# A nanobody against a YCII-related domain

The surface this nanobody covers, on a YCII-related domain-containing protein from Actinomycetes, is largely helical. One part offers mostly nonpolar side chains beside an aspartate. The other offers tryptophans and a stretch of accessible backbone.

Target sequence: MRYCLLMHYQEGTEVGLTEEDMAPAMAAFQQYADDLSAAGVLIDTEVLESVVATTTVTAHSGTPEIQDGPFADTKEKLGGIFVIEVDNLDEALKWAQRNPANGWGWIEIRPVARTYAADRGWYNP

Starting nanobody (VHH) sequence: ELQLVESGGGLVQAGGSLTVSCAASGRNLIIYAMGWSRQAPGKERELVAGIMGNGGTYYADSVKGRFTISRDNAKNTLYLQMNSLKPEDTAMYYCAALYIYDLDIDELEDYEYWGQGTQVTVSG

Computed backbone of the complex, before any changes:
Amino acid sequence: MRYCLLMHYQEGTEVGLTEEDMAPAMAAFQQYADDLSAAGVLIDTEVLESVVATTTVTAHSGTPEIQDGPFADTKEKLGGIFVIEVDNLDEALKWAQRNPANGWGWIEIRPVARTYAADRGWYNP
Amino acid sequence: ELQLVESGGGLVQAGGSLTVSCAASGRNLIIYAMGWSRQAPGKERELVAGIMGNGGTYYADSVKGRFTISRDNAKNTLYLQMNSLKPEDTAMYYCAALYIYDLDIDELEDYEYWGQGTQVTVSG
Repeated sequence: MRYCLLMHYQEGTEVGLTEEDMAPAMAAFQQYADDLSAAGVLIDTEVLESVVATTTVTAHSGTPEIQDGPFADTKEKLGGIFVIEVDNLDEALKWAQRNPANGWGWIEIRPVARTYAADRGWYNP
Repeated sequence: ELQLVESGGGLVQAGGSLTVSCAASGRNLIIYAMGWSRQAPGKERELVAGIMGNGGTYYADSVKGRFTISRDNAKNTLYLQMNSLKPEDTAMYYCAALYIYDLDIDELEDYEYWGQGTQVTVSG
């Protein structure tokens, strides 16, 4: 079964952290990604730029709109994602509990309903 | 070069209350999980409380319900509120830190940075 691990936390720049302050987190995420890969469960991972780099697109008003910034202004931001393939939720929980972001944030575990592949189209993973 | 300085210790009567503080400098406290330990004369150091960056807490059974750990990241300061103090709480109290991606705030040996301590003496 495929799961998204969604990392939510306050952004370091919003709370006054420097690059030096955040560098040890990058080492921890490197090790975590390497452990997932070595276990053969890592499908994909992305760590996002700050929400200030966000562009939002909608036609909710009836016409296409483009705005700077995120759809919702929240204290904790979506900061990144790990997509993993494991047997069940109990296995996904073990990996989520090891995620470094638990120290200052929250890890949301969401089962994947459908995924896309160019040679298959949409399918249930 | 995180530096930790405890203060607020002193003499207090049994059943009384006391708050000890830990001022951090050199680094922003927000990247650390924090803890309080204590060492009574002739005893081993023990971890009494820990707090993660997201607010998750640990308390030793001996202090649970009586002590409250808290942090003020804007002031770069850690606190331990101690209520219903007993003579057995008499110890040197030490502030400690580890990086927040280390998830073992209940493991004394994982704490990398330590203060010099503040004495708490409970009489009565």

Residues are numbered sequentially along each chain, not by an antibody scheme. All structures and binding effects here come from computation rather than measurement.

At the start, the binder's CDR1 loop lies against target Val15, Leu17 and Asp21. CDR2 meets the target from Asn102 to Trp106, and CDR3 spans part of that stretch and the helix carrying Pro24, Ala25 and Ala28. Each mutant is compared with the baseline, the best design up to that point.

## The helix face and the backbone stretch

What does Y101W in CDR3 do to the interaction? Nothing notable is predicted, and the baseline stays. Like the tyrosine, the tryptophan rests on target Pro24, Ala25, Ala28 and Trp104. Binder Leu103 picks up target Pro100 while binder Tyr99 loses target Pro24, which may be an even trade.

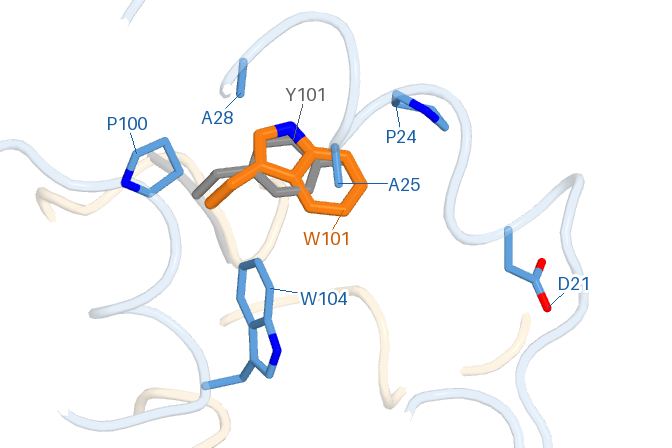
Y101W beside target Pro24, Ala25, Ala28 and Trp104, with the old side chain gray, the new one orange and target residues blue. Dashes in these pictures mark polar contacts in a single prediction; the text counts only contacts that most of the models share.

Is N54T in CDR2 likely to gain or lose affinity? It is predicted to lose a great deal. Binder Asn54 hydrogen-bonds to the backbone of target Asn102 and Gly105, pairs its own backbone with Gly103, and lies against Trp104 and Trp106. With threonine, no reliable complex emerges. Its short, branched side chain probably cannot replace the amide's bonds.

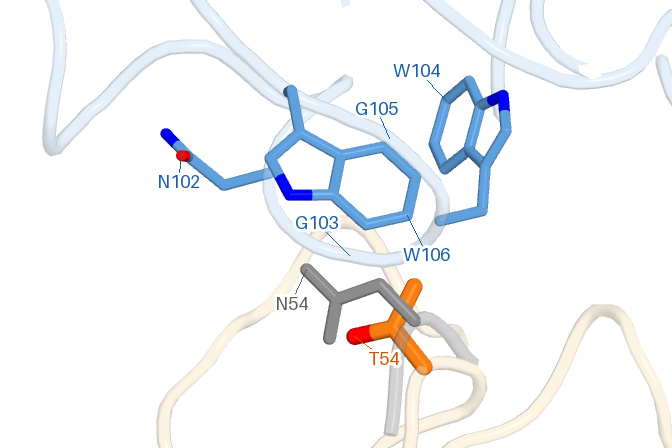
N54T beside the target stretch from Asn102 to Trp106.

## CDR1 and CDR2 at the target surface

Is N28P a gain, a loss or neutral for binding? Neutral, by prediction, so it is not kept. Proline preserves the asparagine's contact with target Leu17 and adds Asp21, while binder Tyr101 loses target Trp104. CDR1 seems to accept the rigid ring without profiting from it.

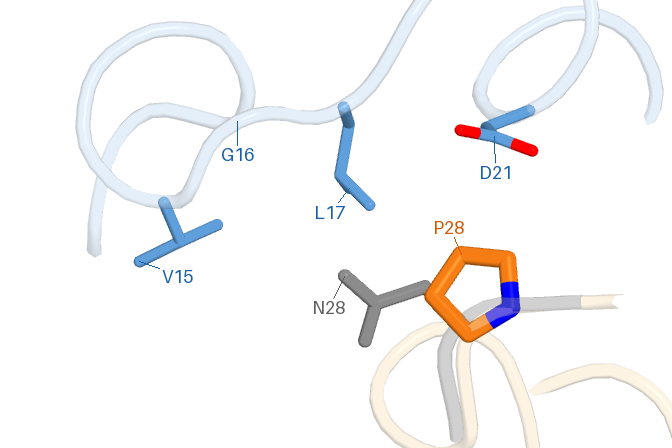
N28P near target Leu17 and Asp21.

How does N54Y affect the interaction? It loosens the modelled interaction greatly, and the binder cannot be placed with confidence. A bulky aromatic ring is probably a poor fit where a compact amide meets the backbone of target Asn102 and Gly105.

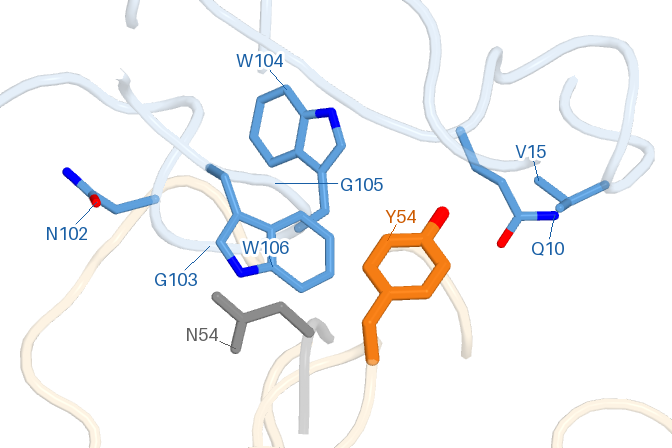
N54Y with target Gln10, Val15 and Asn102 through Trp106.

Should G53L raise or lower affinity? It is expected to lower it. Binder Gly53 makes a backbone-to-backbone hydrogen bond with target Gly103, whereas the leucine mutant has no dependable bound structure. A side chain may obstruct this close approach or disfavor a loop shape that glycine allows.

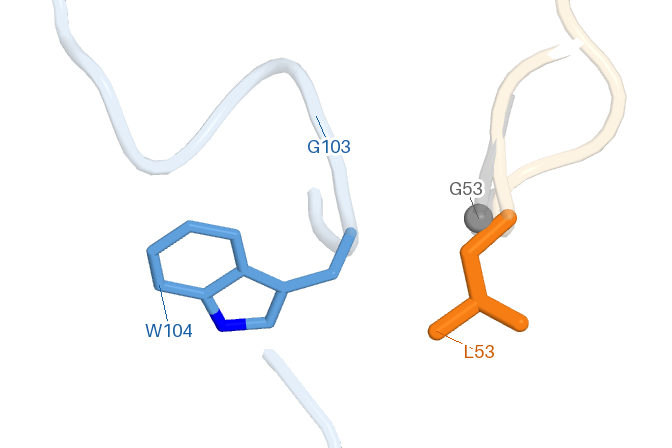
G53L next to target Gly103 and Trp104.

Does I30A count as a gain, a loss or neither? It is a predicted gain and becomes the baseline. Alanine still touches target Val15 and Leu17, as isoleucine does, and binder Asn28 gains a hydrogen bond to the backbone of target Gly16. Elsewhere, binder Ile100 loses target Gly103 and binder Tyr101 loses target Trp104. The smaller side chain may let CDR1 settle better against the target loop, outweighing those losses.

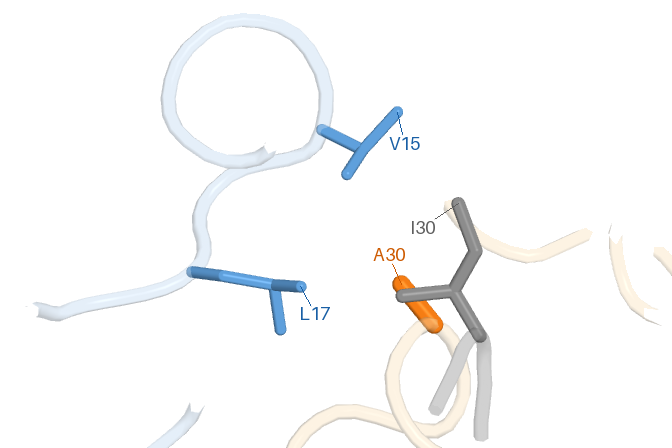
I30A against target Val15 and Leu17.

With Ala30 now in the binder, what does M52L do? The computed interaction holds about level, and methionine stays. Either side chain contacts target Gly103, and binder Ile100 regains its own contact with that glycine. One nonpolar residue appears to serve as well as the other.

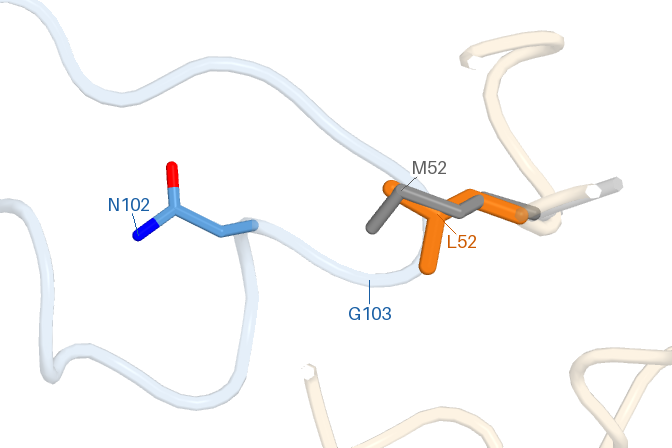
M52L near target Asn102 and Gly103.

Is affinity likely to rise or fall with N54I? A steep fall is predicted, with no trustworthy placement of the binder. Isoleucine might seem suited to target Trp104 and Trp106, but its side chain cannot hydrogen-bond to the adjacent backbone, and nonpolar surface apparently does not compensate.

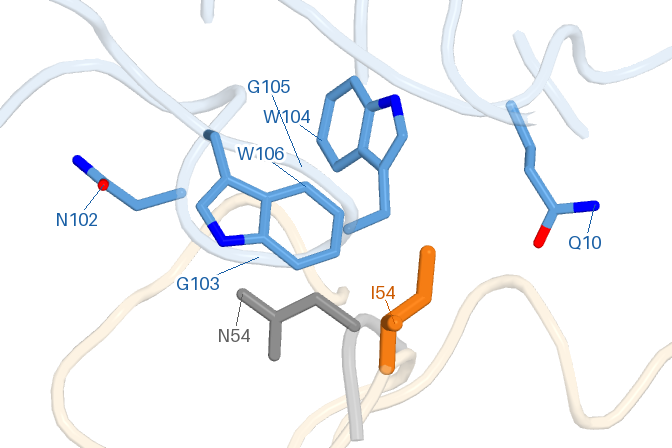
N54I with target Gln10 and Asn102 through Trp106.

Is N54Q a gain, a loss or neutral? It is a large predicted loss, and the binding arrangement is uncertain. Glutamine keeps the amide but carries it one carbon farther out. This suggests that bonding to the backbone of target Asn102 and Gly105 depends on reach as well as chemistry.

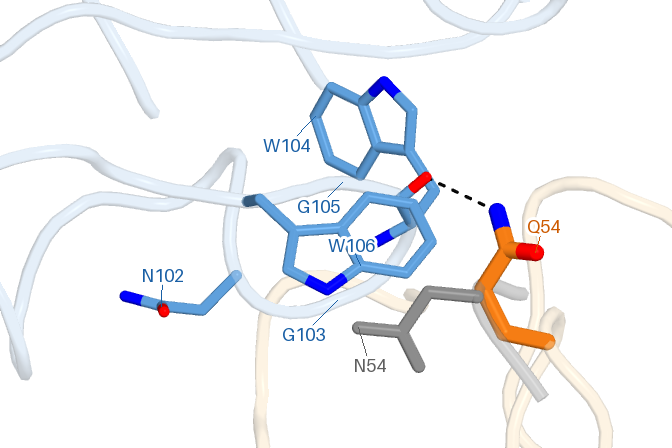
N54Q beside target Asn102 through Trp106.

What does N54T do on the baseline carrying I30A? It sharply loosens the predicted interaction, as it does in the starting design. Again no convincing complex forms, so the improvement in CDR1 does not seem to cover for the asparagine's bonds to the target backbone.

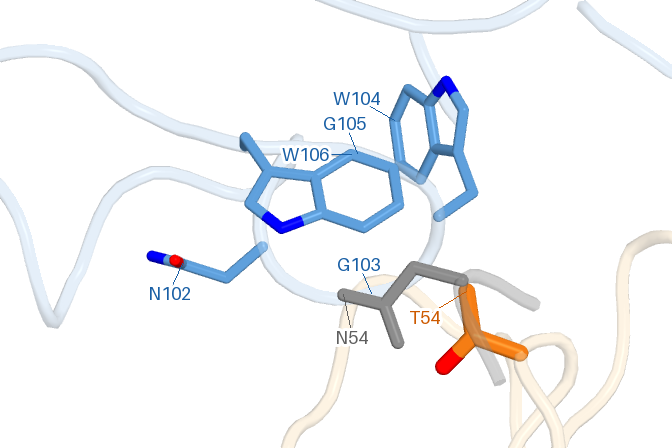
N54T and the target segment spanning Asn102 to Trp106.

## The target loop at Gly16 and Leu17

Would N28Y gain or lose affinity? It is expected to lose heavily. In this baseline, binder Asn28 hydrogen-bonds to the backbone of target Val15 and Gly16 and leans on Leu17. The tyrosine mutant finds no well-defined position, probably because the ring sacrifices those bonds and crowds the loop.

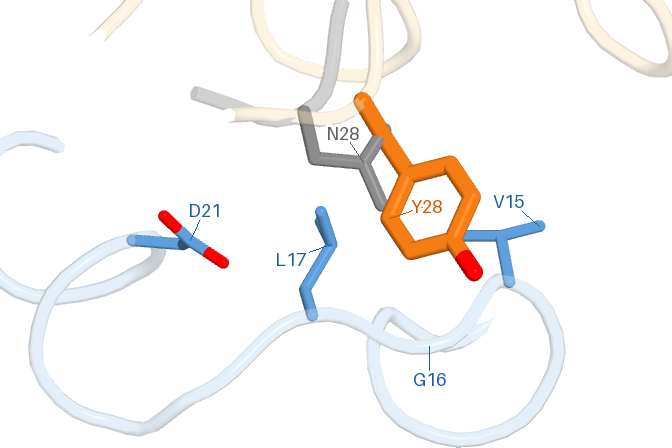
N28Y near target Val15, Gly16, Leu17 and Asp21.

Where does N28T fall: gain, loss or neutral? It is a computed loss, though milder than with tyrosine. Threonine lacks the asparagine's bonds and only grazes target Leu17 and Asp21, and binder Ala30 loses target Val15. Proline's neutral result comes before I30A, so the asparagine may matter more once it bonds to target Gly16.

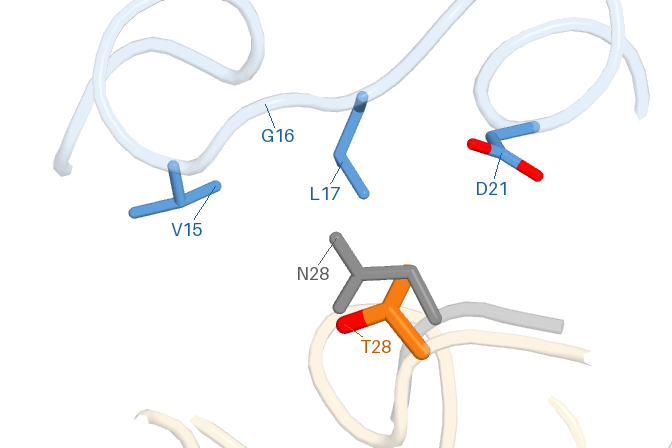
N28T near target Val15, Gly16, Leu17 and Asp21.

## CDR3 and CDR2 around target Trp104

What does Y101W do now that I30A is present? It tightens the modelled interaction and joins I30A in the baseline. Here binder Tyr101 touches target Pro24, Ala25 and Ala28 but not Trp104. Tryptophan keeps the helix contacts and reaches Trp104, while binder Leu103 gains target Pro100. A broad ring suits a face of small nonpolar residues, and this time no contact is given up, which may explain why the same substitution fares differently.

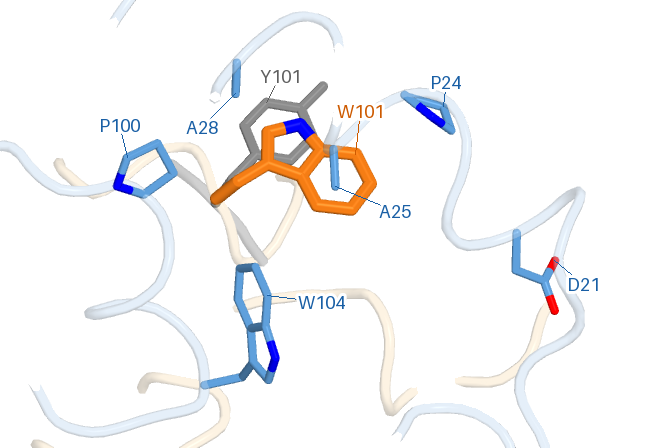
Y101W with target Pro24, Ala25, Ala28, Pro100 and Trp104.

Is N54H likely to gain or lose affinity? A large loss is predicted. Histidine still hydrogen-bonds to the backbone of target Asn102 and Gly105 and touches Gly103 through Trp106, but the backbone-to-backbone bond with Gly103 is gone. The ring may displace the binder's main chain, although the contacts hardly account for so large a drop.

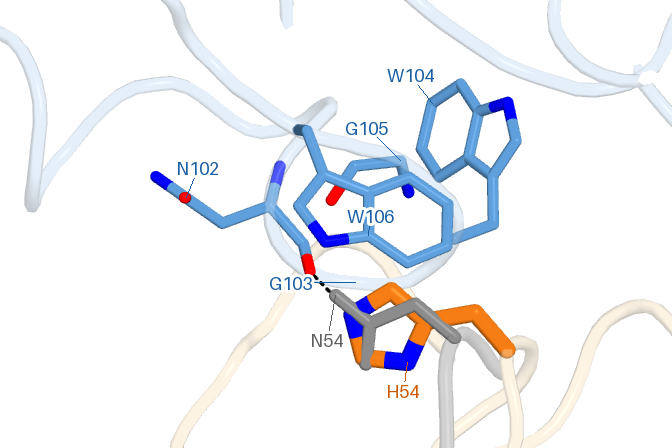
N54H against target Asn102 through Trp106.

Is M52R a gain, a loss or neutral? It is a computed gain and is carried forward with I30A and Y101W. Methionine rests on target Gly103, whereas arginine only brushes Asn102 and Gly103, and binder Trp101 loses target Trp104. These contacts do not explain the improvement. A flexible charged residue may suit a partly exposed position better than methionine or leucine, but that is conjecture.

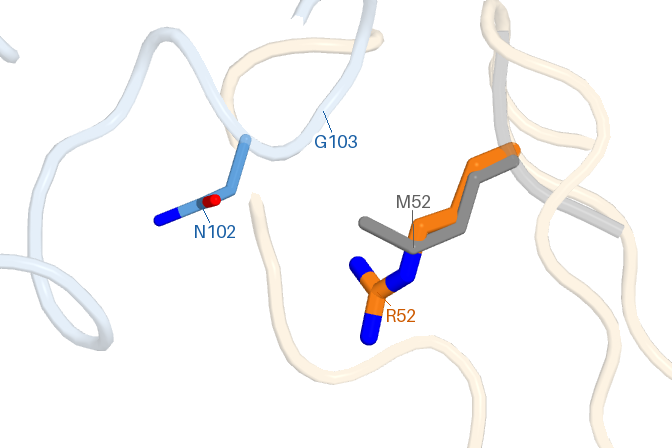
M52R beside target Asn102 and Gly103.

How does I100V change the interaction? Very little is predicted to change, and the baseline keeps isoleucine. Both side chains lie against target Trp104, so isoleucine's extra carbon appears to add little.

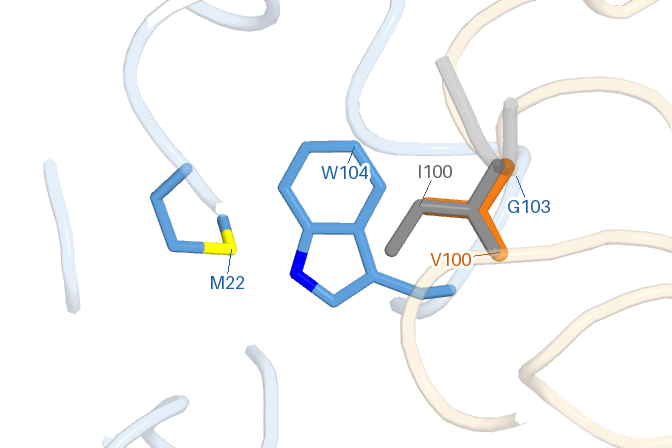
I100V near target Met22, Gly103 and Trp104.

On this baseline, should N54Y gain or lose affinity? It is again expected to lose a great deal. Tyrosine touches target Val15 and Trp104 but makes none of the asparagine's hydrogen bonds. Binder Gly53 also loses its bond to target Gly103, binder Arg27 its salt bridge with target Asp21, and binder Leu103 its contact with target Pro100. New packing, from binder Tyr99 to target Pro24 and from binder Trp101 to target Pro100 and Trp104, apparently cannot replace the polar contacts.

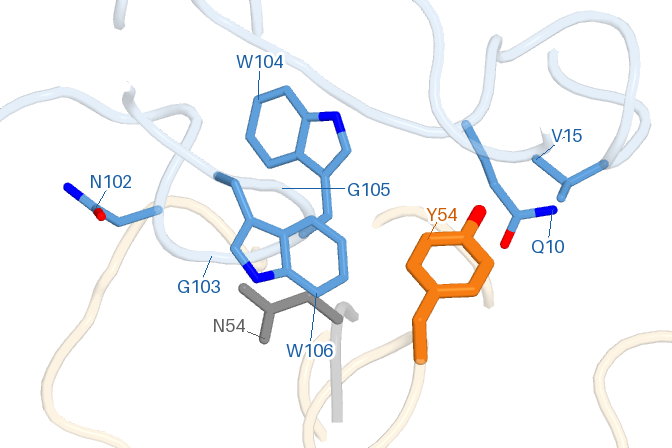
N54Y among target Gln10, Val15 and Asn102 through Trp106.

## The whole interface

The best design combines I30A, M52R and Y101W, and its predicted binding is far better than that of the start, with a confidently modelled interface.

Its sequence: ELQLVESGGGLVQAGGSLTVSCAASGRNLAIYAMGWSRQAPGKERELVAGIRGNGGTYYADSVKGRFTISRDNAKNTLYLQMNSLKPEDTAMYYCAALYIWDLDIDELEDYEYWGQGTQVTVSG

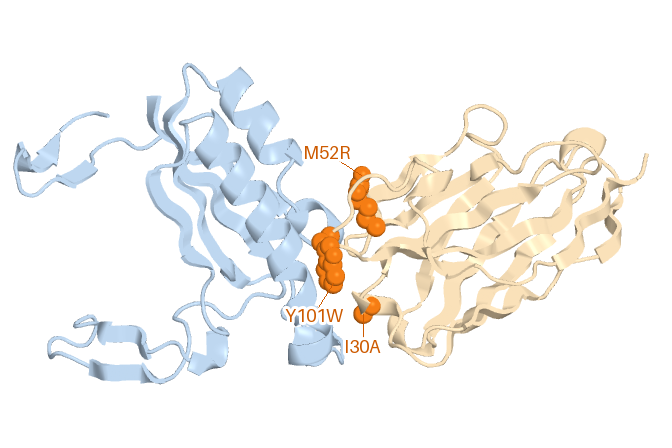
The whole final complex, with the target pale blue, the binder pale orange and side chains that differ from the start as orange spheres.

Above all, the predictions favor a binder that hydrogen-bonds to this target's backbone. In CDR2, that means Gly53 and Asn54 facing target Asn102 through Trp106. Leucine at binder position 53 is disfavored, and threonine, isoleucine, glutamine, histidine and tyrosine at 54 are strongly so. Arginine is preferred at 52, for reasons the contacts leave open.

In CDR1, they favor a small Ala30 against target Val15 and Leu17, together with binder Asn28 bonded to the backbone of target Val15 and Gly16. Threonine and especially tyrosine are poor replacements for that asparagine. Binder Arg27 and Ile31 also meet the target around Asp21, though neither is varied here.

In CDR3, they favor a broad Trp101 over target Pro24, Ala25 and Ala28 once I30A is present, while either isoleucine or valine at binder position 100 serves against target Trp104. Added bulk is best placed on that nonpolar helix face and kept away from the glycine and asparagines that bond to the target's backbone.